# Side-chain substitutions in a minibinder against a Phormidesmis protein

Our target is the Phormidesmis protein annotated as "prokaryotic membrane lipoprotein lipid attachment site".

Target sequence: MSNSPRQMLLPLLIAITLAGCAGHPPEPPSVTETSAARADLADRVQFIENYVTFRRKYVKLDYDVMYQNNGGGLIPAPSDWDIRLIAEVPPAEIDDWVPVGADKIAVSQPEWLRELPGSIERNGITEWYRKSGTVVAIDRTRSIVAYWNTTMPE

Starting minibinder: MDSVEFEVNGKKYKVEVTDITNVPISKISAKYRVEGGLDHVLVRVRKGSRPLLLIHLFFLPDGSIYIKANNMSREKRPIKFKVKVEELK

Predicted structure:
């Protein structure tokens, strides 16, 4: 007398979800480009969104993006970048640009801000923040944001 | 002539970057980190706030150094340079 359960051999389909090392998202291509290369605001926004993780609304946008994808070659390495922008943004959204836990800092007429292309007013900005490799400046009266994020050492 | 010193696993080194064509050099810096299980030094050549040349030094287990260099400037002409890495006593 056998009471062994009958079991059908089923094909085992295992969905393997990789985490950690194998979870690298595709990185954008290497580029050195300013907003002078694109006249249309929508094209500028689409471009910058390949290189920043945030999604914002812009009234005006100028940038200087230096990005090097280091995924190729004999030894892959983390990518390197220096991403700078200045923008007019909706007034209701300006506080979203300040990184959580950022330190307020004092800055006077930095070279990187003057070097950004375009005509967005950038004189006299007095509210500055830093967290890690990110610097943000805010002008609430003109609704202007300046943003600098870099992996490169000083 | 610009150079900078750095340490890898308690050993001291100096890197020099010389004879750079087509871009001016103002400052050089180096930062140690571990990347992909390898000792790695990131060498940055810049003018003011503008990065110009980024040089990765990977210290391999056999004692050699693998070098990867990136042109971070807007210069379209080839940028040539010499890199010398020297262990200090």
């Amino acid at each position: 007398m056998s009471n062994s359960p009958r079991q059908m051999l089923l094909p085992l389909l295992i969905a393997i979800t990789l985490a950690g090392c194998a979870g690298h998202p595709p990185e954008p291509p290497s580029v050195t480009e300013t907003s002078a290369a694109r006249a249309d605001l929508a094209d500028r926004v689409q471009f910058i969104e390949n290189y920043v993780t945030f999604r914002r609304k812009y009234v005006k946008l100028d940038y200087d993006v230096m990005y090097q994808n280091n995924g190729g070659g004999l030894i892959p390495a983390p990518s390197d970048w220096d991403i700078r922008l200045i923008a007019e943004v909706p007034p209701a959204e300006i506080d979203d640009w300040v990184p959580v836990g950022a330190d307020k800092i004092a800055v006077s007429q930095p070279e990187w801000l003057r070097e950004l292309p375009g005509s967005i007013e950038r004189n006299g900005i007095t509210e500055w923040y830093r967290k890690s490799g990110t610097v943000v400046a805010i002008d609430r009266t003109r609704s202007i944001v300046a943003y600098w994020n870099t992996t490169m050492p000083e | 002539m610009d150079s900078v010193e750095f340490e890898v696993n308690g050993k001291k080194y100096k890197v020099e970057v010389t004879d750079i064509t087509n871009v001016p050099i103002s400052k050089i810096s180096a930062k140690y980190r571990v990347e992909g299980g390898l000792d790695h030094v990131l060498v940055r050549v810049r003018k003011g706030s503008r990065p110009l040349l980024l040089i990765h030094l990977f210290f391999l287990p056999d004692g050699s150094i693998y070098i990867k260099a990136n042109n971070m400037s807007r210069e379209k002409r080839p940028i040539k340079f010499k890199v010398k890495v020297e262990e200090l006593k």

Every structure and binding change here is a computer prediction, not an experimental observation.

Round 1. We begin with K31→F in the binder's third strand, where the lysine rests against the target's P153. The modelled interaction is essentially unchanged. The phenylalanine finds no lasting partner, and the binder's R44 also lets go of P153, so these contacts seem to count for little at this stage. We keep the starting sequence as our working design.

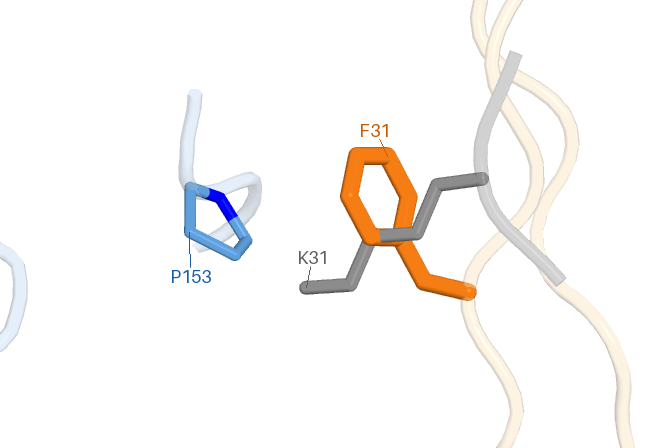
K31→F beside the target's P153, with the old side chain in gray, the new one in orange and target residues in blue. Only one of the repeated predictions is pictured each time, with dashes for its possible hydrogen bonds; only those that persist from model to model count as bonds in the text.

Round 2. Along the same strand we try E35→Y. The glutamate lies against P78 in a target loop. The modelled interaction gets stronger, and Y35 enters the working design. The tyrosine covers both A77 and P78, and a broad ring probably suits these nonpolar residues better than a charged carboxylate does. The binder also repositions, bringing its H40, R46 and S49 against the target's P78, M152 and E154, respectively.

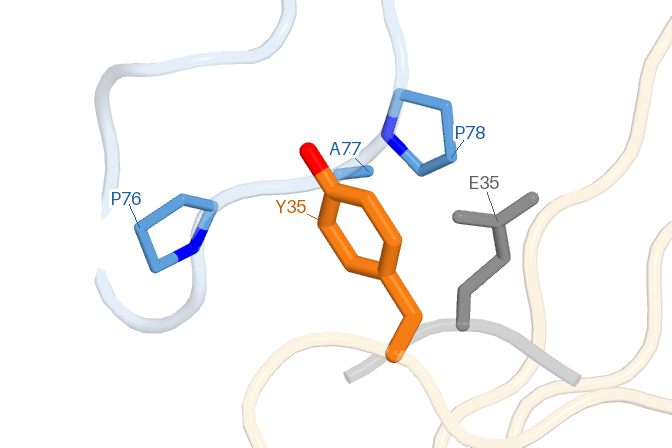
E35→Y with the target's P76, A77 and P78.

Round 3. Next is P51→R in the fifth strand, replacing a proline that touches the target's M152. The result is a weaker modelled interaction, so proline stays. The arginine does form salt bridges with the target's D64 and D82, but it also approaches the positively charged R84, and the binder moves out of its previous position. Attractive new charge pairs apparently cannot make up for exchanging a compact, rigid residue for a long, charged one.

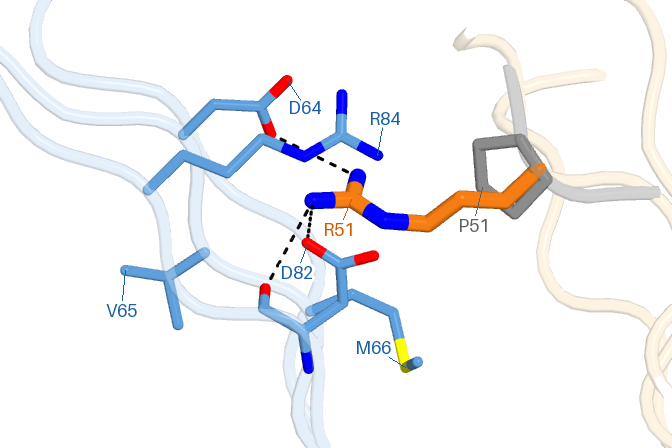
P51→R with the target's D64, V65, M66, D82 and R84, the old binder overlaid on the new pose.

Round 4. V4→T concerns a valine in the binder's first strand that has no regular contact with the target. The modelled interaction holds level. Threonine is similar in size and stays out of the interface too, which likely explains the indifference. We keep valine.

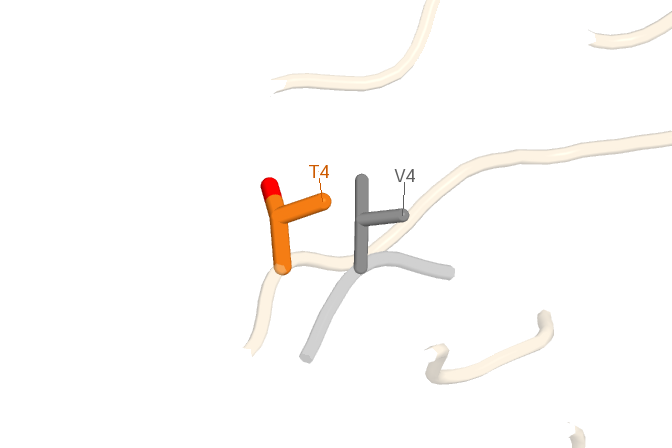
V4→T, with no target residue near enough to draw.

Round 5. In the fourth strand, R46→L replaces an arginine lying against the target's M152. Here the modelled interaction weakens, and we retain arginine. Leucine might seem a natural partner for methionine, but it makes no lasting contact. The binder's R50 also loses a salt bridge to the target's E111 and comes near R84, a like charge. Arginine's reach or charge may help hold this region in place.

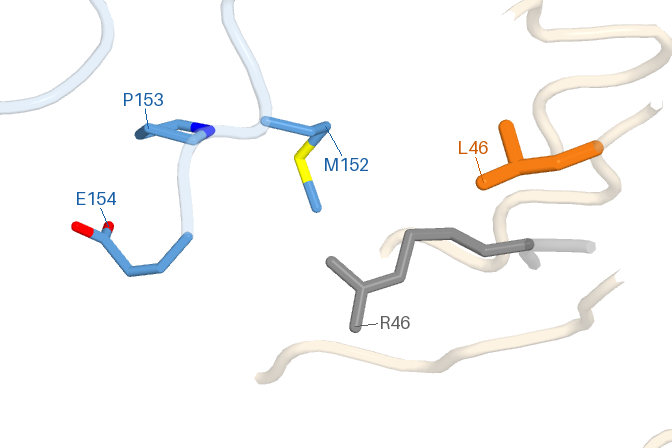
R46→L near the target's M152, P153 and E154.

Round 6. Now consider Y66→K in the sixth strand. The tyrosine lies across the target's L74 and I75 and hydrogen-bonds to the L74 backbone. The substitution leaves the modelled interaction weaker and is dropped. Lysine touches only I75, and the binder's nearby K68 loses its hydrogen bonds to the backbone of the target's N70 and G72. The ring probably supports this loop in a way a flexible chain cannot.

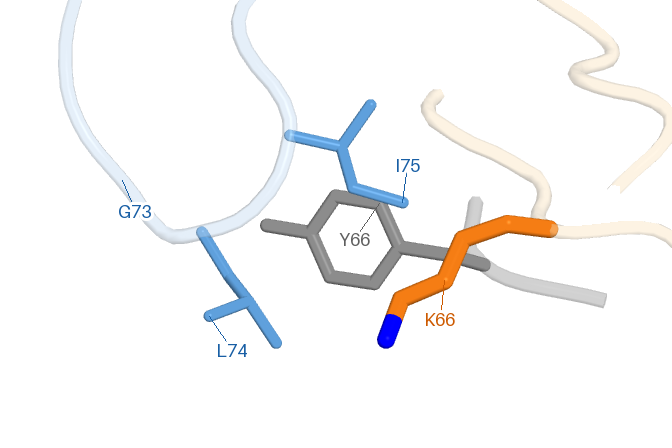
Y66→K with the target's G73, L74 and I75.

Round 7. We return to position 35 with Y35→D, where the tyrosine covers the target's A77 and P78. The modelled interaction becomes weaker, so tyrosine remains. Aspartate reaches only P78, and the binder's H40 and H56 both lose touch with that proline. Both acidic residues have now fared worse than tyrosine here, suggesting that this patch prefers a broad, uncharged surface.

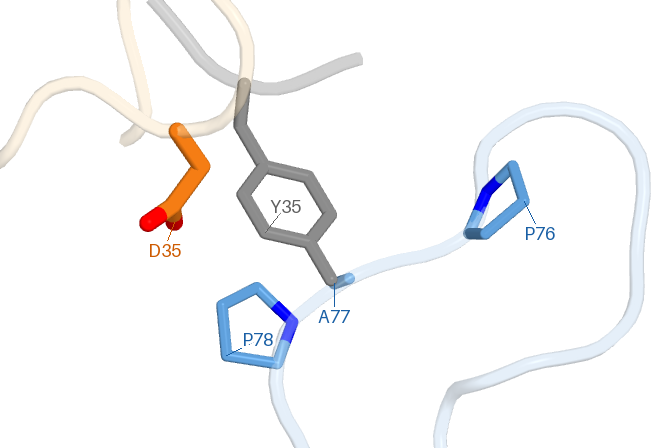
Y35→D against the target's P76, A77 and P78.

Round 8. R74→K alters a binder loop. The arginine forms salt bridges with the target's D64 and D82, hydrogen-bonds to their backbones, and touches M66 and the like-charged R84. With lysine, the modelled interaction is weaker, and we keep arginine. The D64 salt bridge and the M66 contact survive, but D82 and the backbone bonds are lost. Charge alone seems insufficient, as arginine's branched tip can engage more partners at once.

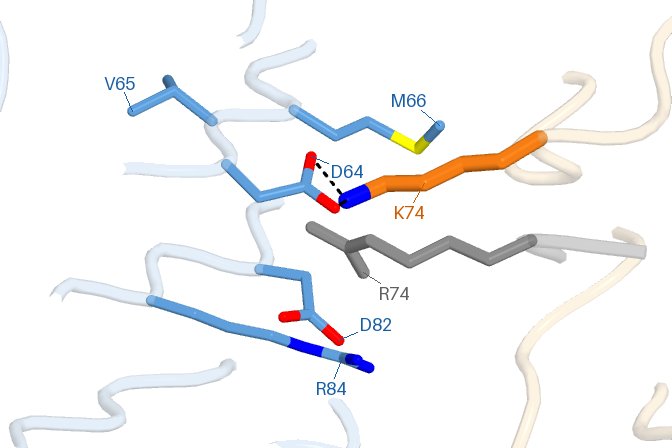
R74→K with the target's D64, V65, M66, D82 and R84.

Round 9. Back in the sixth strand, we try N70→P. This binder asparagine touches the target's Q68 and hydrogen-bonds to the target's N70 and D80. The modelled interaction loses strength, and the substitution is set aside. Proline keeps the Q68 contact, but its side chain cannot make those hydrogen bonds. Lacking a backbone NH, it may also disturb the strand.

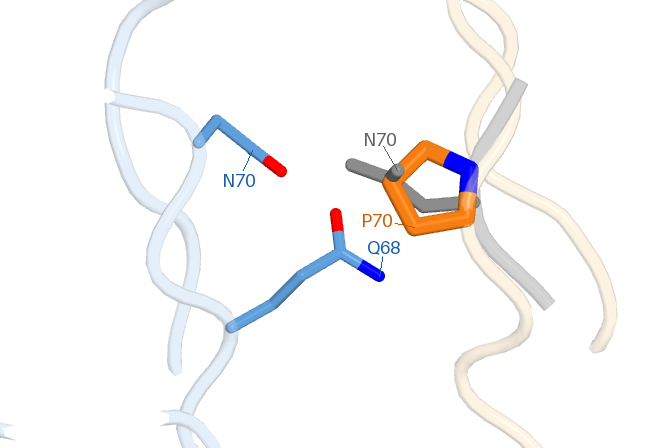
N70→P with the target's Q68 and N70, the old binder overlaid on the new pose.

Round 10. P51→K revisits the proline beside the target's M152. We get a weaker modelled interaction, and proline again stays. Lysine still touches M152, but the binder's R46, S49 and R50 lose their contacts with the target's M152, E154 and E111, respectively. Taken with round 3, this suggests that a long, positive side chain fits poorly here, or that proline's rigidity helps arrange its neighbours.

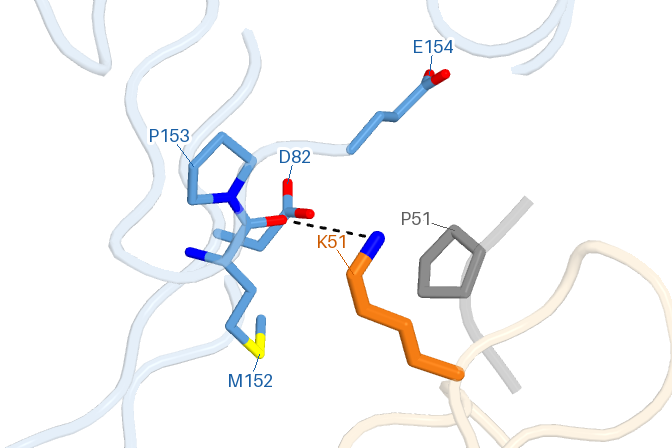
P51→K with the target's D82, M152, P153 and E154.

Round 11. H40→Q, in the fourth strand, replaces a histidine resting on the target's P78. The modelled interaction gets much stronger, and Q40 joins the working design. Glutamine hydrogen-bonds to the backbone of P76, and the binder settles into a new position, with its S29 and K31 bonding to the backbone of the target's P153 and T151. Meanwhile, the binder's L38, R46 and S49 give up contacts. The S29 and K31 bonds also appeared in round 3, without a net gain, so the new anchor at P76 is the likelier source of the benefit.

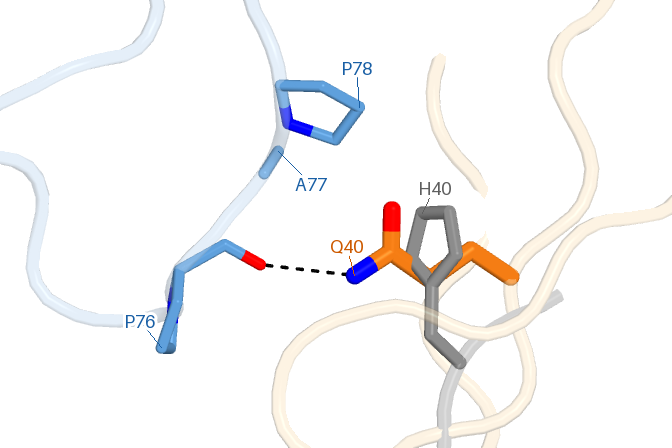
H40→Q with the target's P76, A77 and P78.

Round 12. We try R46→K, at a position that now has no consistent partner on the target. The modelled interaction shows no real change, and arginine stays. Lysine makes no lasting contact either. It preserves the charge that leucine removed in round 5, but the pose has changed since then, so we cannot say that charge explains the difference.

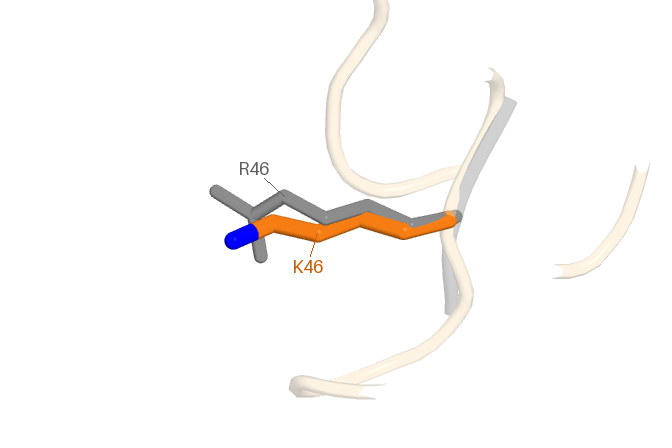
R46→K, with no target residue close enough to show.

Round 13. Nearby comes R44→V. The arginine runs along the target's M152, P153 and E154 and hydrogen-bonds to the P153 backbone. The modelled interaction strengthens, and we carry V44 forward. Valine gives up the hydrogen bond but stays against M152 and P153. The binder's L42 now reaches M152, and its K27 bonds to the E154 backbone. A small, strand-friendly hydrophobic residue plausibly fits the methionine and proline while leaving room for its neighbours.

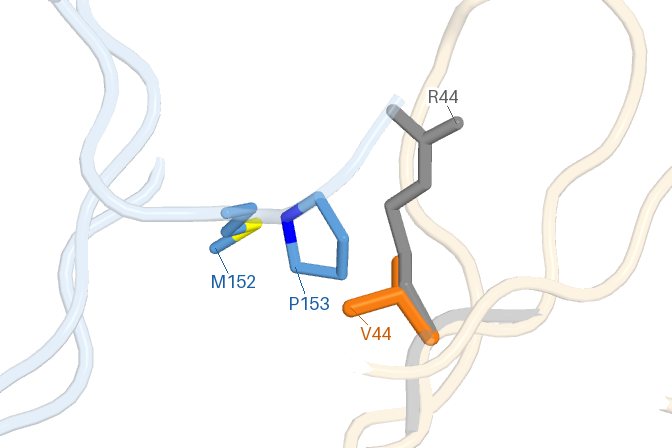
R44→V with the target's M152 and P153, the old binder overlaid on the new pose.

Round 14. With L38→M, also in the fourth strand, we change a leucine that only grazes the target's I75. The modelled interaction stays about where it was. Methionine makes fuller contact with I75, but that extra packing appears to add little, and we keep leucine.

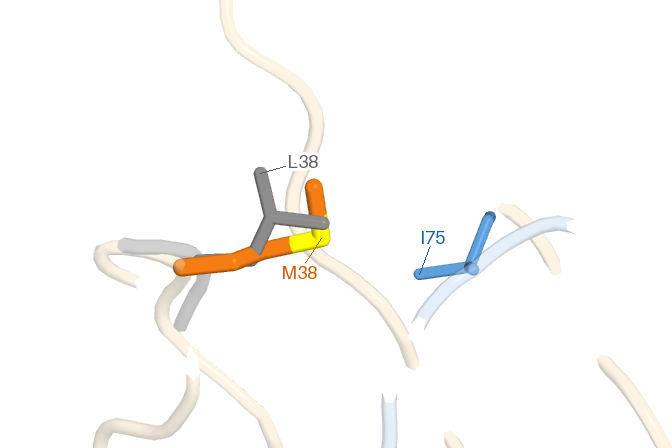
L38→M beside the target's I75.

Round 15. F58→S removes a ring in the fifth strand that sits against the target's I75 and A77. There is no appreciable change in the modelled interaction, and phenylalanine remains. Serine hardly reaches I75, while the binder's R74 picks up a contact with the target's E33. The contacts do not clearly explain why losing the ring costs so little.

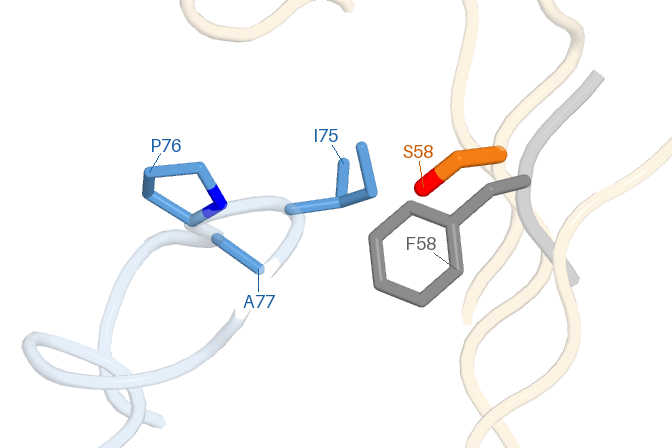
F58→S with the target's I75, P76 and A77.

Round 16. V34→E puts a charge on the third strand, in place of a valine with no persistent target contact. The modelled interaction is much the same. Glutamate finds no partner either, so the position probably contributes little to the interface. We keep valine.

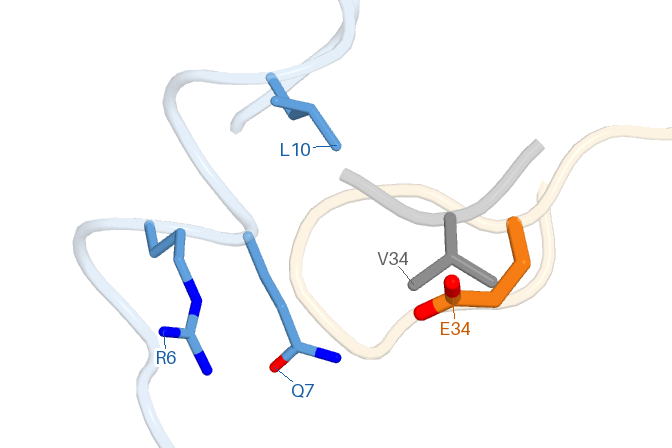
V34→E with the target's R6, Q7 and L10.

The best design overall is the one from round 13, carrying E35→Y, H40→Q and R44→V. Its modelled interaction is much stronger than that of the starting design, and its interface is predicted with confidence.

Final minibinder: MDSVEFEVNGKKYKVEVTDITNVPISKISAKYRVYGGLDQVLVVVRKGSRPLLLIHLFFLPDGSIYIKANNMSREKRPIKFKVKVEELK

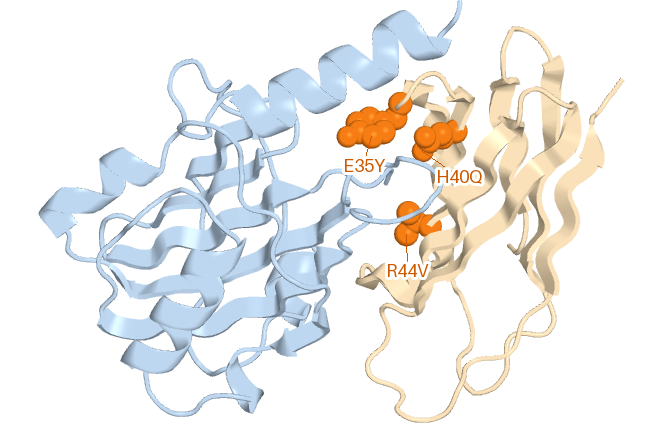
The final complex, with the target in pale blue, the binder in pale orange and side chains that differ from the start as orange spheres.

So what does this target want from a binder? At its P76–P78 loop, the predictions favor a broad aromatic side chain at binder position 35 and a glutamine at 40 that can hydrogen-bond to the backbone. At its M152 and P153, they favor a compact hydrophobic residue, V44, alongside L42. The binder's K27, S29, K31 and R46 bond to the target backbone in that same stretch, though their individual worth in the final pose is uncertain.

Between these regions, the predictions favor keeping the binder's P51 against the target's M66, D82 and M152, its Y66 on I75, a hydrogen-bonding N70 by Q68, and arginine at 74 facing D64. Those preferences were tested before the last change of pose.

They argue against acidic residues at binder position 35, long positive residues at 51, lysine at 66 or 74, proline at 70 and, at least in the earlier pose, leucine at 46. The substitutions tried at 4, 31, 34, 38 and 58 make little predicted difference. Here the models favor side chains whose shape fits the local surface and that can reach exposed backbone, while an added salt bridge or hydrophobic contact does not by itself ensure a gain.